This site on an IS630 family transposase from Archaea poses a mixed chemical problem. Leucines and aromatic rings lie beside positively charged side chains and a loop with exposed backbone, so a binder has to cover greasy surface while accommodating polar groups that would otherwise face water. All structures and binding effects described here came from computation rather than experiment.

Target sequence: MVLRGLYEDKDPNKIIISFDEKVKIAIKEYFGSVYTKERFATYPAKQKVKGLLEMPAGINIKTGKVHYWFYDWKNSFVVIECLEKLLEEYSGKEIYVIMDNWSAHKSYDIKVWNTLHPRMHLVYLPSGASFLNKIERVFSFLSRDVLQNSNFQTVREAMENISNYFDNGGSIMV

The starting design was a 79-residue minibinder: SKEEEFRRALREGDADEVFYLLDNMPNPKEFIKSLSPLEIRRLLDLIVVSNASEYGELLQEVFGPDKLERIYFGEVDNQ

A model of the two together, with the target as the first chain:
Amino acid sequence: MVLRGLYEDKDPNKIIISFDEKVKIAIKEYFGSVYTKERFATYPAKQKVKGLLEMPAGINIKTGKVHYWFYDWKNSFVVIECLEKLLEEYSGKEIYVIMDNWSAHKSYDIKVWNTLHPRMHLVYLPSGASFLNKIERVFSFLSRDVLQNSNFQTVREAMENISNYFDNGGSIMV
Amino acid sequence: SKEEEFRRALREGDADEVFYLLDNMPNPKEFIKSLSPLEIRRLLDLIVVSNASEYGELLQEVFGPDKLERIYFGEVDNQ
């Protein structure tokens, strides 16, 4: 399958999703950045990672709608759950999900799951071609518009700001 | 020449020959700079189909990801 054909597809029964995970959202080192010294009472692991927020997300290429979810880990089962939510959202449609070739995306669990869900079609990109995955532009806009100007103190604060951004159409690309 | 062989292999969609010729050119980055936008798009399509990460990295080194994105998603008539 030629990737350009998916991006140019006009079939209303085909949904094209560009998918990836935004990792380590709101990760800032405490030391020397935006925090007072009184808040350095945390141990070394927290000095490099304030909180672990993972955001798998997918943009519908045809509509510009961004689907996003929040997790505190990432693995094949998180990916499977996201794919199932897409199947529910687009009931009766053929769904093509473009994603990188990370090993968790290609795990045995994903392959077995996919044999039971024939409406889901997984399209993988090599690591040297990540710029061909349109979700990367969505993550760039998120970083520019939300994350770069933020001093999130909690995972909840980060989740709320990100949700407000997408719910107000901050990254719609139609 | 090797350049003519490359362009022929590219037009024919012969990924194995295309990558073989790139591997055996003395200065592949300089040659890649000479490719037209259409040729770059065809090469990117072969890289994706072949899961050929190292050649994707090669193109990024030459053109940068922003230019490659514009070439790939631009209209065919924009040369």

Each step applied one or more swaps to the baseline, meaning the best design up to that point. Swapped residues always belong to the binder.

## Step 1: Pro65→Ala

Pro65, in binder helix 6, rested against the target's Phe131. Predicted affinity for the Pro65→Ala variant stayed about the same, and the baseline was kept. Alanine also packed against Phe131, which suggested that this contact did not require the proline ring.

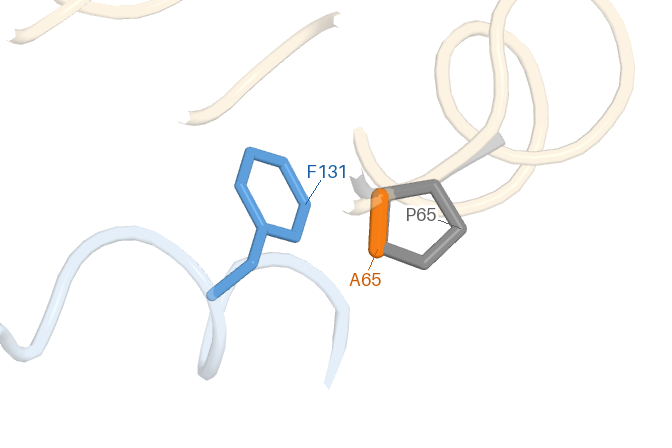
Pro65→Ala beside target Phe131, with the old side chain in gray, the new one in orange and the target in blue. Each close-up shows one of several predicted models, with close polar atoms joined by dashes; the text goes by what most predictions agree on, which may be fewer bonds.

## Step 2: Arg41→His and Gly56→Ala

Arg41 in helix 4 sat near the like-charged target Arg4, while Gly56 in helix 5 grazed target Gly128. With both swaps applied, predicted binding went down sharply, and they were discarded. The variant had no reliable placement on the target. Easing a charge repulsion might have been expected to help, so the old contacts did not explain the loss.

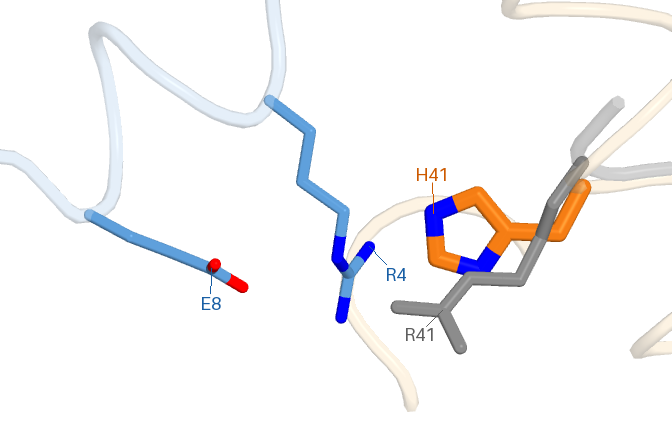
Arg41→His near target Arg4 and Glu8.

## Step 3: Val49→Leu and Phe73→Ile

Val49 in helix 4 only brushed target Met1, whereas Phe73 in helix 6 lay against target Tyr7, Leu132 and Lys134. Computed affinity after the two swaps was reduced, and the baseline stood. The binding geometry became uncertain. Isoleucine may have covered less of that patch than the broad ring had, although the larger residue at 49 could also have contributed.

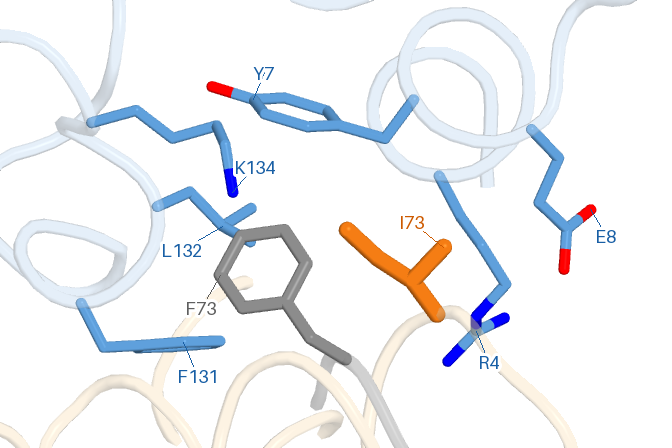
Phe73→Ile with target Tyr7, Leu132 and Lys134.

## Step 4: Glu69→Arg and Tyr72→Lys

In helix 6, Glu69 formed a salt bridge with target Arg137. Tyr72 packed against target Leu3, Arg4 and Leu132 and hydrogen-bonded to the Arg4 backbone. Relative to the baseline, these swaps greatly lowered modelled affinity and were rejected. No dependable complex emerged. Both put positive charge near target arginines, a plausible cause, and lysine also gave up the aromatic surface.

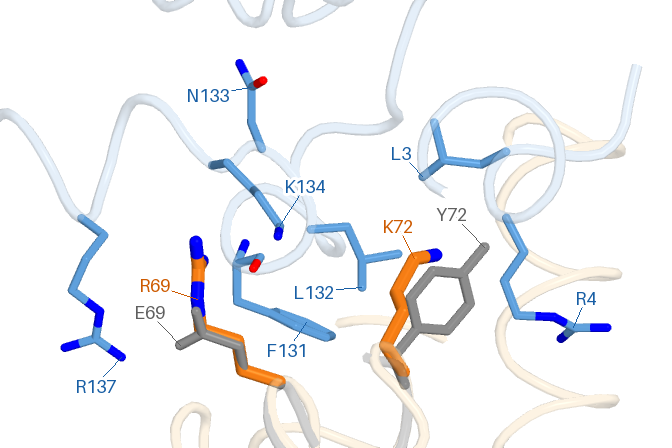
Tyr72→Lys and Glu69→Arg laid onto the baseline's pose, near target Leu3, Arg4, Leu132 and Arg137.

## Step 5: Leu68→Tyr

Leu68 in helix 6 was among the side chains surrounding target Phe131. The tyrosine variant came out far behind the baseline in the predictions and was dropped. Its contacts could not be assigned with confidence, but the loss belonged to this swap alone. The space beside Phe131 probably suited a leucine better than a longer, rigid ring carrying a hydroxyl.

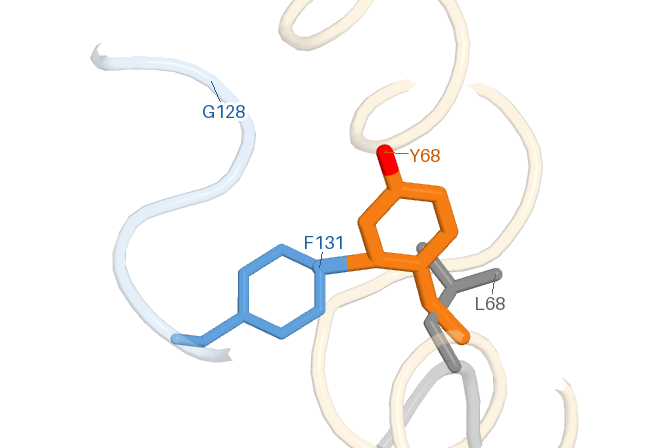
Leu68→Tyr beside target Gly128 and Phe131.

## Step 6: Asp45→Tyr and Gly56→Gln

Asp45 in helix 4 lay against target Arg4 and formed a salt bridge with it, and Gly56 scarcely reached target Gly128. The double variant was predicted to be a much weaker binder and was not kept. It found no well-defined position on the target. Losing the charge pair was a likely cost, but it could not be separated from the added bulk at either site.

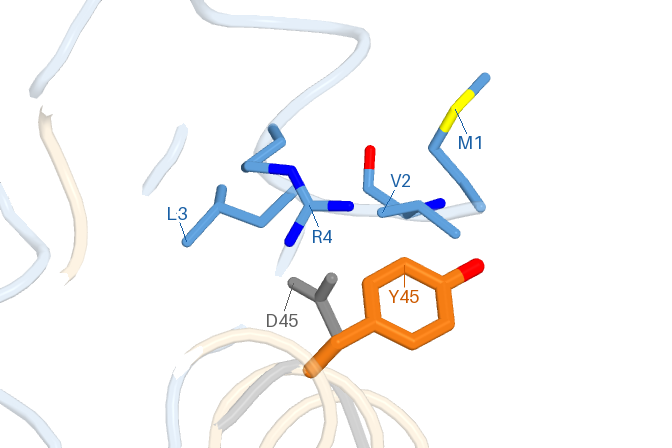
Asp45→Tyr superimposed on the baseline's pose, with target Met1, Val2, Leu3 and Arg4.

## Step 7: Glu69→Gln and Tyr72→Glu

These swaps neutralized the partner of target Arg137 and put an acid in place of the ring covering target Leu3, Arg4 and Leu132. Predicted affinity fell steeply, leaving the baseline in place. No trustworthy interface was obtained. With the lysine variant, this suggested that position 72 needed nonpolar surface more than either charge, though Glu69 had changed both times.

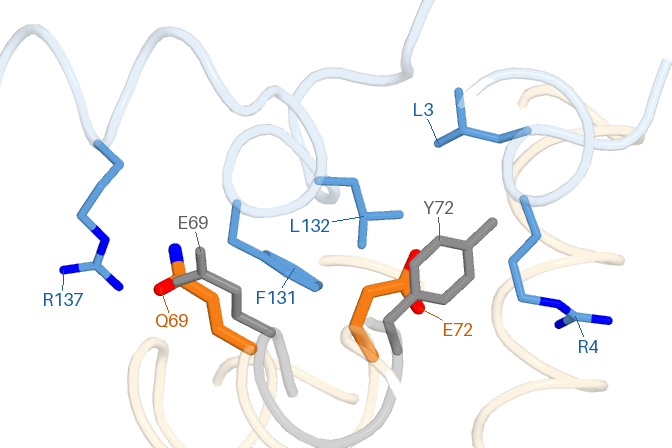
Tyr72→Glu and Glu69→Gln laid onto the baseline's pose, with target Leu3, Arg4, Leu132 and Arg137.

## Step 8: Asp45→Ala and Asn51→Ser

Asp45 paired with target Arg4, and Asn51, in a binder loop, hydrogen-bonded to target Asn101. When both were shortened, computed binding dropped heavily, and neither swap was retained. The complex was too uncertain to read. Since crowding was unlikely with smaller residues, lost polar interactions were the simpler explanation.

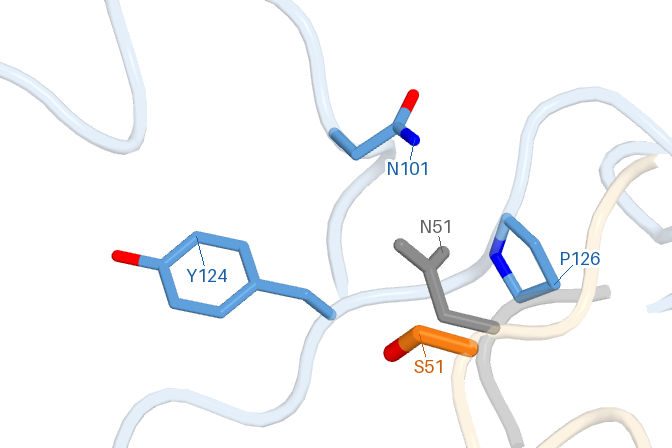
Asn51→Ser near target Asn101, Tyr124 and Pro126.

## Step 9: Glu69→Asp

This swap kept the negative charge that paired with target Arg137 but removed one methylene from the side chain. Expected affinity was reduced, so glutamate stayed. The variant lacked a convincing bound arrangement. Charge alone was apparently insufficient, and the salt bridge probably depended on glutamate's reach.

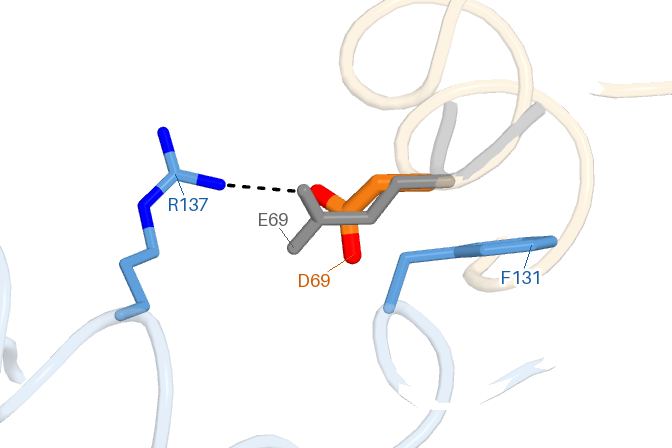
Glu69→Asp with target Phe131 and Arg137.

## Step 10: Val48→Met and Glu69→Gln

Val48 in helix 4 nestled against target Leu3 and Leu125, and Glu69 bridged to target Arg137. Compared with the baseline, predicted affinity was lowered by a wide margin, and the pair was set aside. New contacts could not be established. Methionine may have been too long for the valine's space, glutamine may have lacked a needed charge, or both.

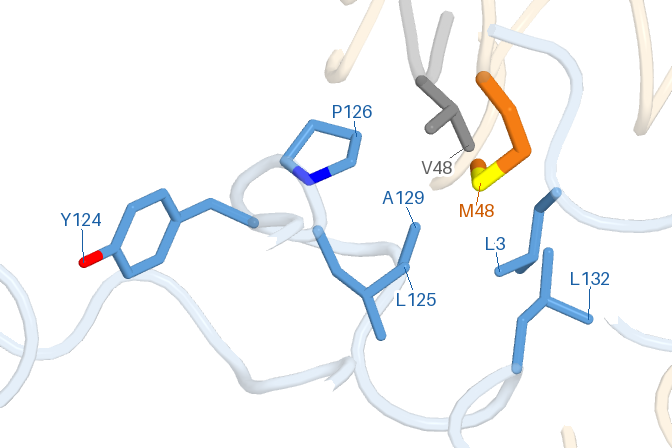
Val48→Met among target Leu3, Leu125, Pro126 and Leu132.

## Step 11: Gly56→Val

Gly56, with no side chain, made only glancing contact with target Gly128. The valine variant came out far ahead in predicted binding and became the baseline.

Val56 packed against target Pro126, Gly128, Ala129 and Phe131, apparently filling a gap between helix 5 and the target loop. Elsewhere, binder Asp45 gained a hydrogen bond to the target Arg4 backbone, and binder Tyr72 reached target Tyr7. Binder Ser53 exchanged a hydrogen bond to target Ser127 for packing, and binder Asn51 lost its bond to target Asn101. Better burial probably outweighed those losses. Alanine and glutamine at 56 may have fitted less well, or been undermined by their companion swaps.

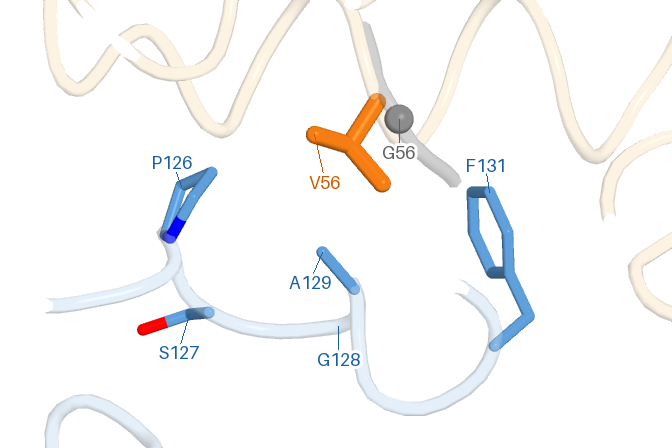
Gly56→Val with target Pro126, Ser127, Gly128, Ala129 and Phe131.

## Step 12: Ser53→Asp

In the new baseline, Ser53 of helix 5 leaned on target Ser127. The aspartate variant was modelled as a weaker binder and was not adopted. Asp53 kept that packing and added hydrogen bonds to Ser127, including its backbone, while binder Asp45 lost its bond to the target Arg4 backbone. That loss, or the cost of stripping water from a carboxylate, may have exceeded the value of the new bonds.

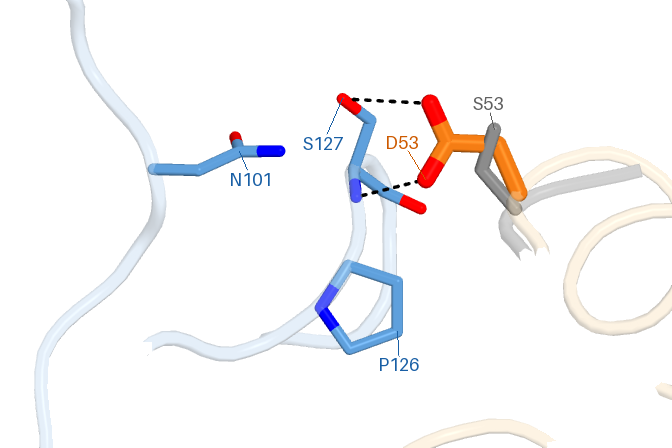
Ser53→Asp near target Asn101, Pro126 and Ser127.

## Step 13: Ser53→Val and Tyr72→Val

Ser53 touched target Ser127, while Tyr72 now spanned target Leu3, Arg4, Tyr7 and Leu132 and retained its backbone hydrogen bond. Predicted affinity for the double variant plunged, and the baseline held. No clear binding mode remained. Valine was probably too short to stand in for tyrosine, though the swap at 53 may have shared the blame.

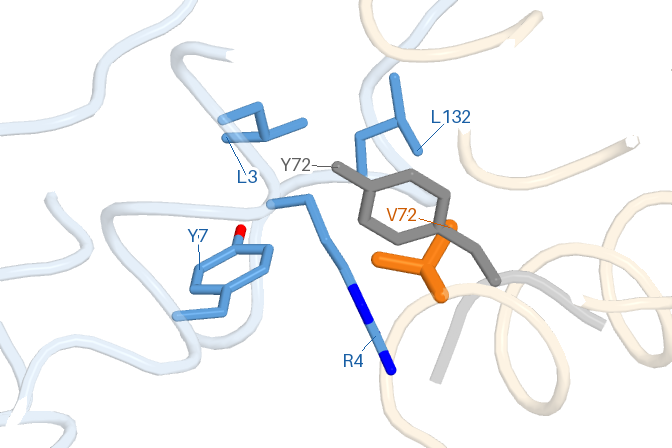
Tyr72→Val with target Leu3, Arg4, Tyr7 and Leu132.

## Step 14: Ser53→Arg and Glu69→Ile

A long cation replaced the serine beside target Ser127, and a hydrophobic residue replaced the acid facing target Arg137. With these swaps applied, modelled binding declined severely, and both were discarded. The binder could not be placed reliably. Isoleucine could not form the salt bridge, and arginine may have crowded the target loop.

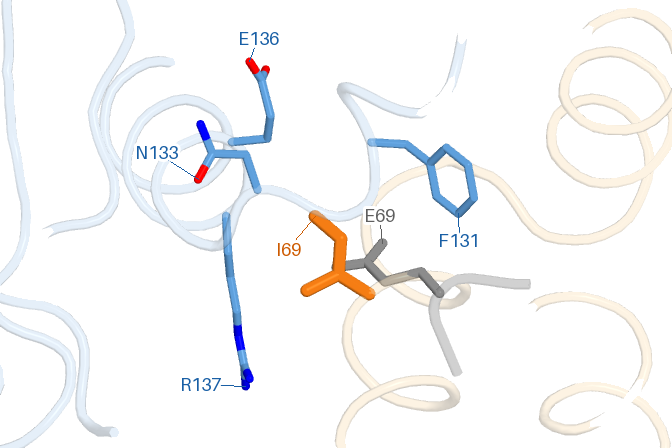
Glu69→Ile near target Phe131, Asn133, Glu136 and Arg137.

## Step 15: Arg42→Asp and Gln60→Asn

Arg42 in helix 4 had no persistent contact with the target. Gln60 in helix 5 hydrogen-bonded to the backbone of target Gly128 and lay against target Phe131. Predicted affinity after these swaps improved, and both joined Val56 in the baseline.

Asp42 formed a salt bridge with target Arg4, while Asn60 kept the Gly128 bond but gave up the Phe131 packing. Reversing the charge near Arg4 offered a plausible explanation, but neither swap was tested alone.

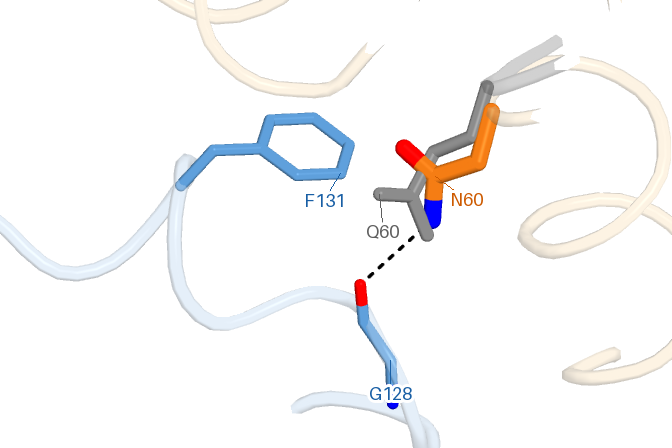
Gln60→Asn beside target Gly128 and Phe131.

## Step 16: Leu38→Phe and Tyr72→Met

Leu38 in helix 4 just skimmed target Arg4, and Tyr72 covered target Leu3, Arg4, Tyr7 and Leu132. Relative to the baseline, computed affinity was greatly lowered, and the swaps were rejected. Phe38 remained peripheral. Met72 still touched Leu3, Arg4 and Leu132 but lost both Tyr7 and the hydrogen bond to the Arg4 backbone. This pointed to a role for tyrosine's ring and hydroxyl, without excluding a cost from Phe38.

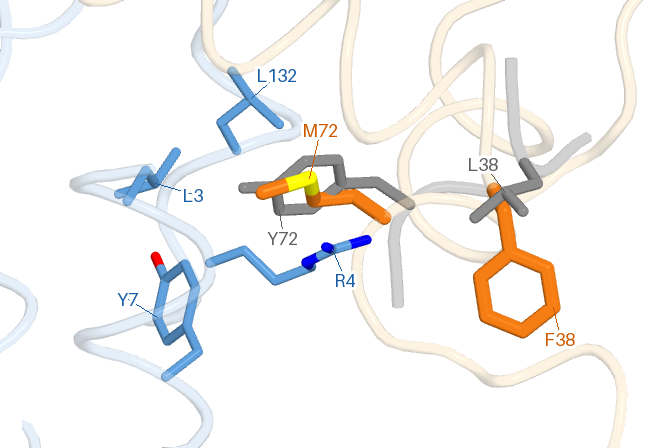
Tyr72→Met and Leu38→Phe with target Leu3, Arg4, Tyr7 and Leu132.

## Step 17: Arg41→Lys and Leu44→Arg

Arg41 still lay close to target Arg4, and Leu44, a turn further along helix 4, contacted target Phe131 and Leu132. The variant was predicted to fall far behind the baseline and was dropped. Its interface was left unresolved. Lysine preserved the charge at 41, so pushing arginine into a hydrophobic contact seemed the likelier problem, although it was not isolated.

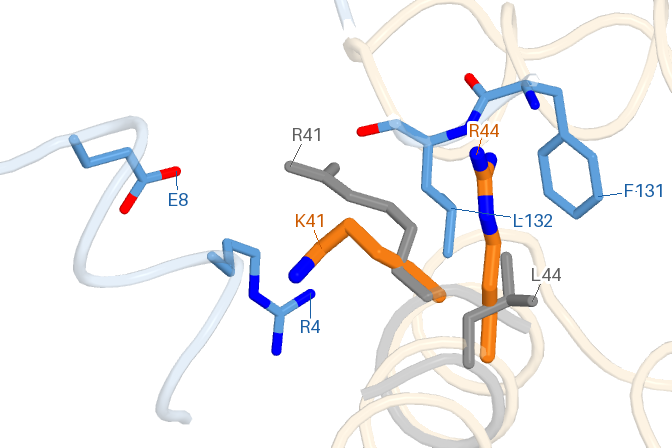
Arg41→Lys and Leu44→Arg overlaid on the baseline's pose, with target Arg4, Glu8, Phe131 and Leu132.

## The resulting design

The best design carried Gly56→Val, Arg42→Asp and Gln60→Asn. It was predicted to bind far better than the starting design, with a confidently modelled interface.

Final sequence: SKEEEFRRALREGDADEVFYLLDNMPNPKEFIKSLSPLEIRDLLDLIVVSNASEYVELLNEVFGPDKLERIYFGEVDNQ

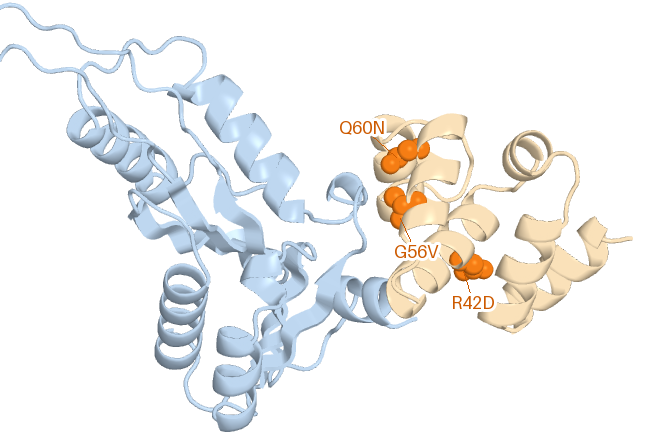
The whole final complex, with the target in pale blue, the binder in pale orange and the side chains that differ from the start as orange spheres.

The predictions favored close nonpolar packing around target Phe131 and the adjoining loop. The clearest evidence was for valine at binder position 56 and for leucine over tyrosine at 68, while 65 accepted proline or alanine. Binder Leu44, Val48, Tyr72 and Phe73 completed the hydrophobic face. Every variant lacking Tyr72 fared far worse, although these four positions were only ever changed alongside another.

Around that face, the predictions favored binder acids facing target arginines: aspartates at 42 and 45 for Arg4, and a full-length glutamate at 69 for Arg137. Along the target loop, the preferred design had a small serine at 53 and an amide at 60 bonded to the Gly128 backbone. The predictions argued against placing charges in the hydrophobic face, shrinking its aromatic residues, shortening or removing those acids, and assuming that extra hydrogen bonds would raise predicted affinity.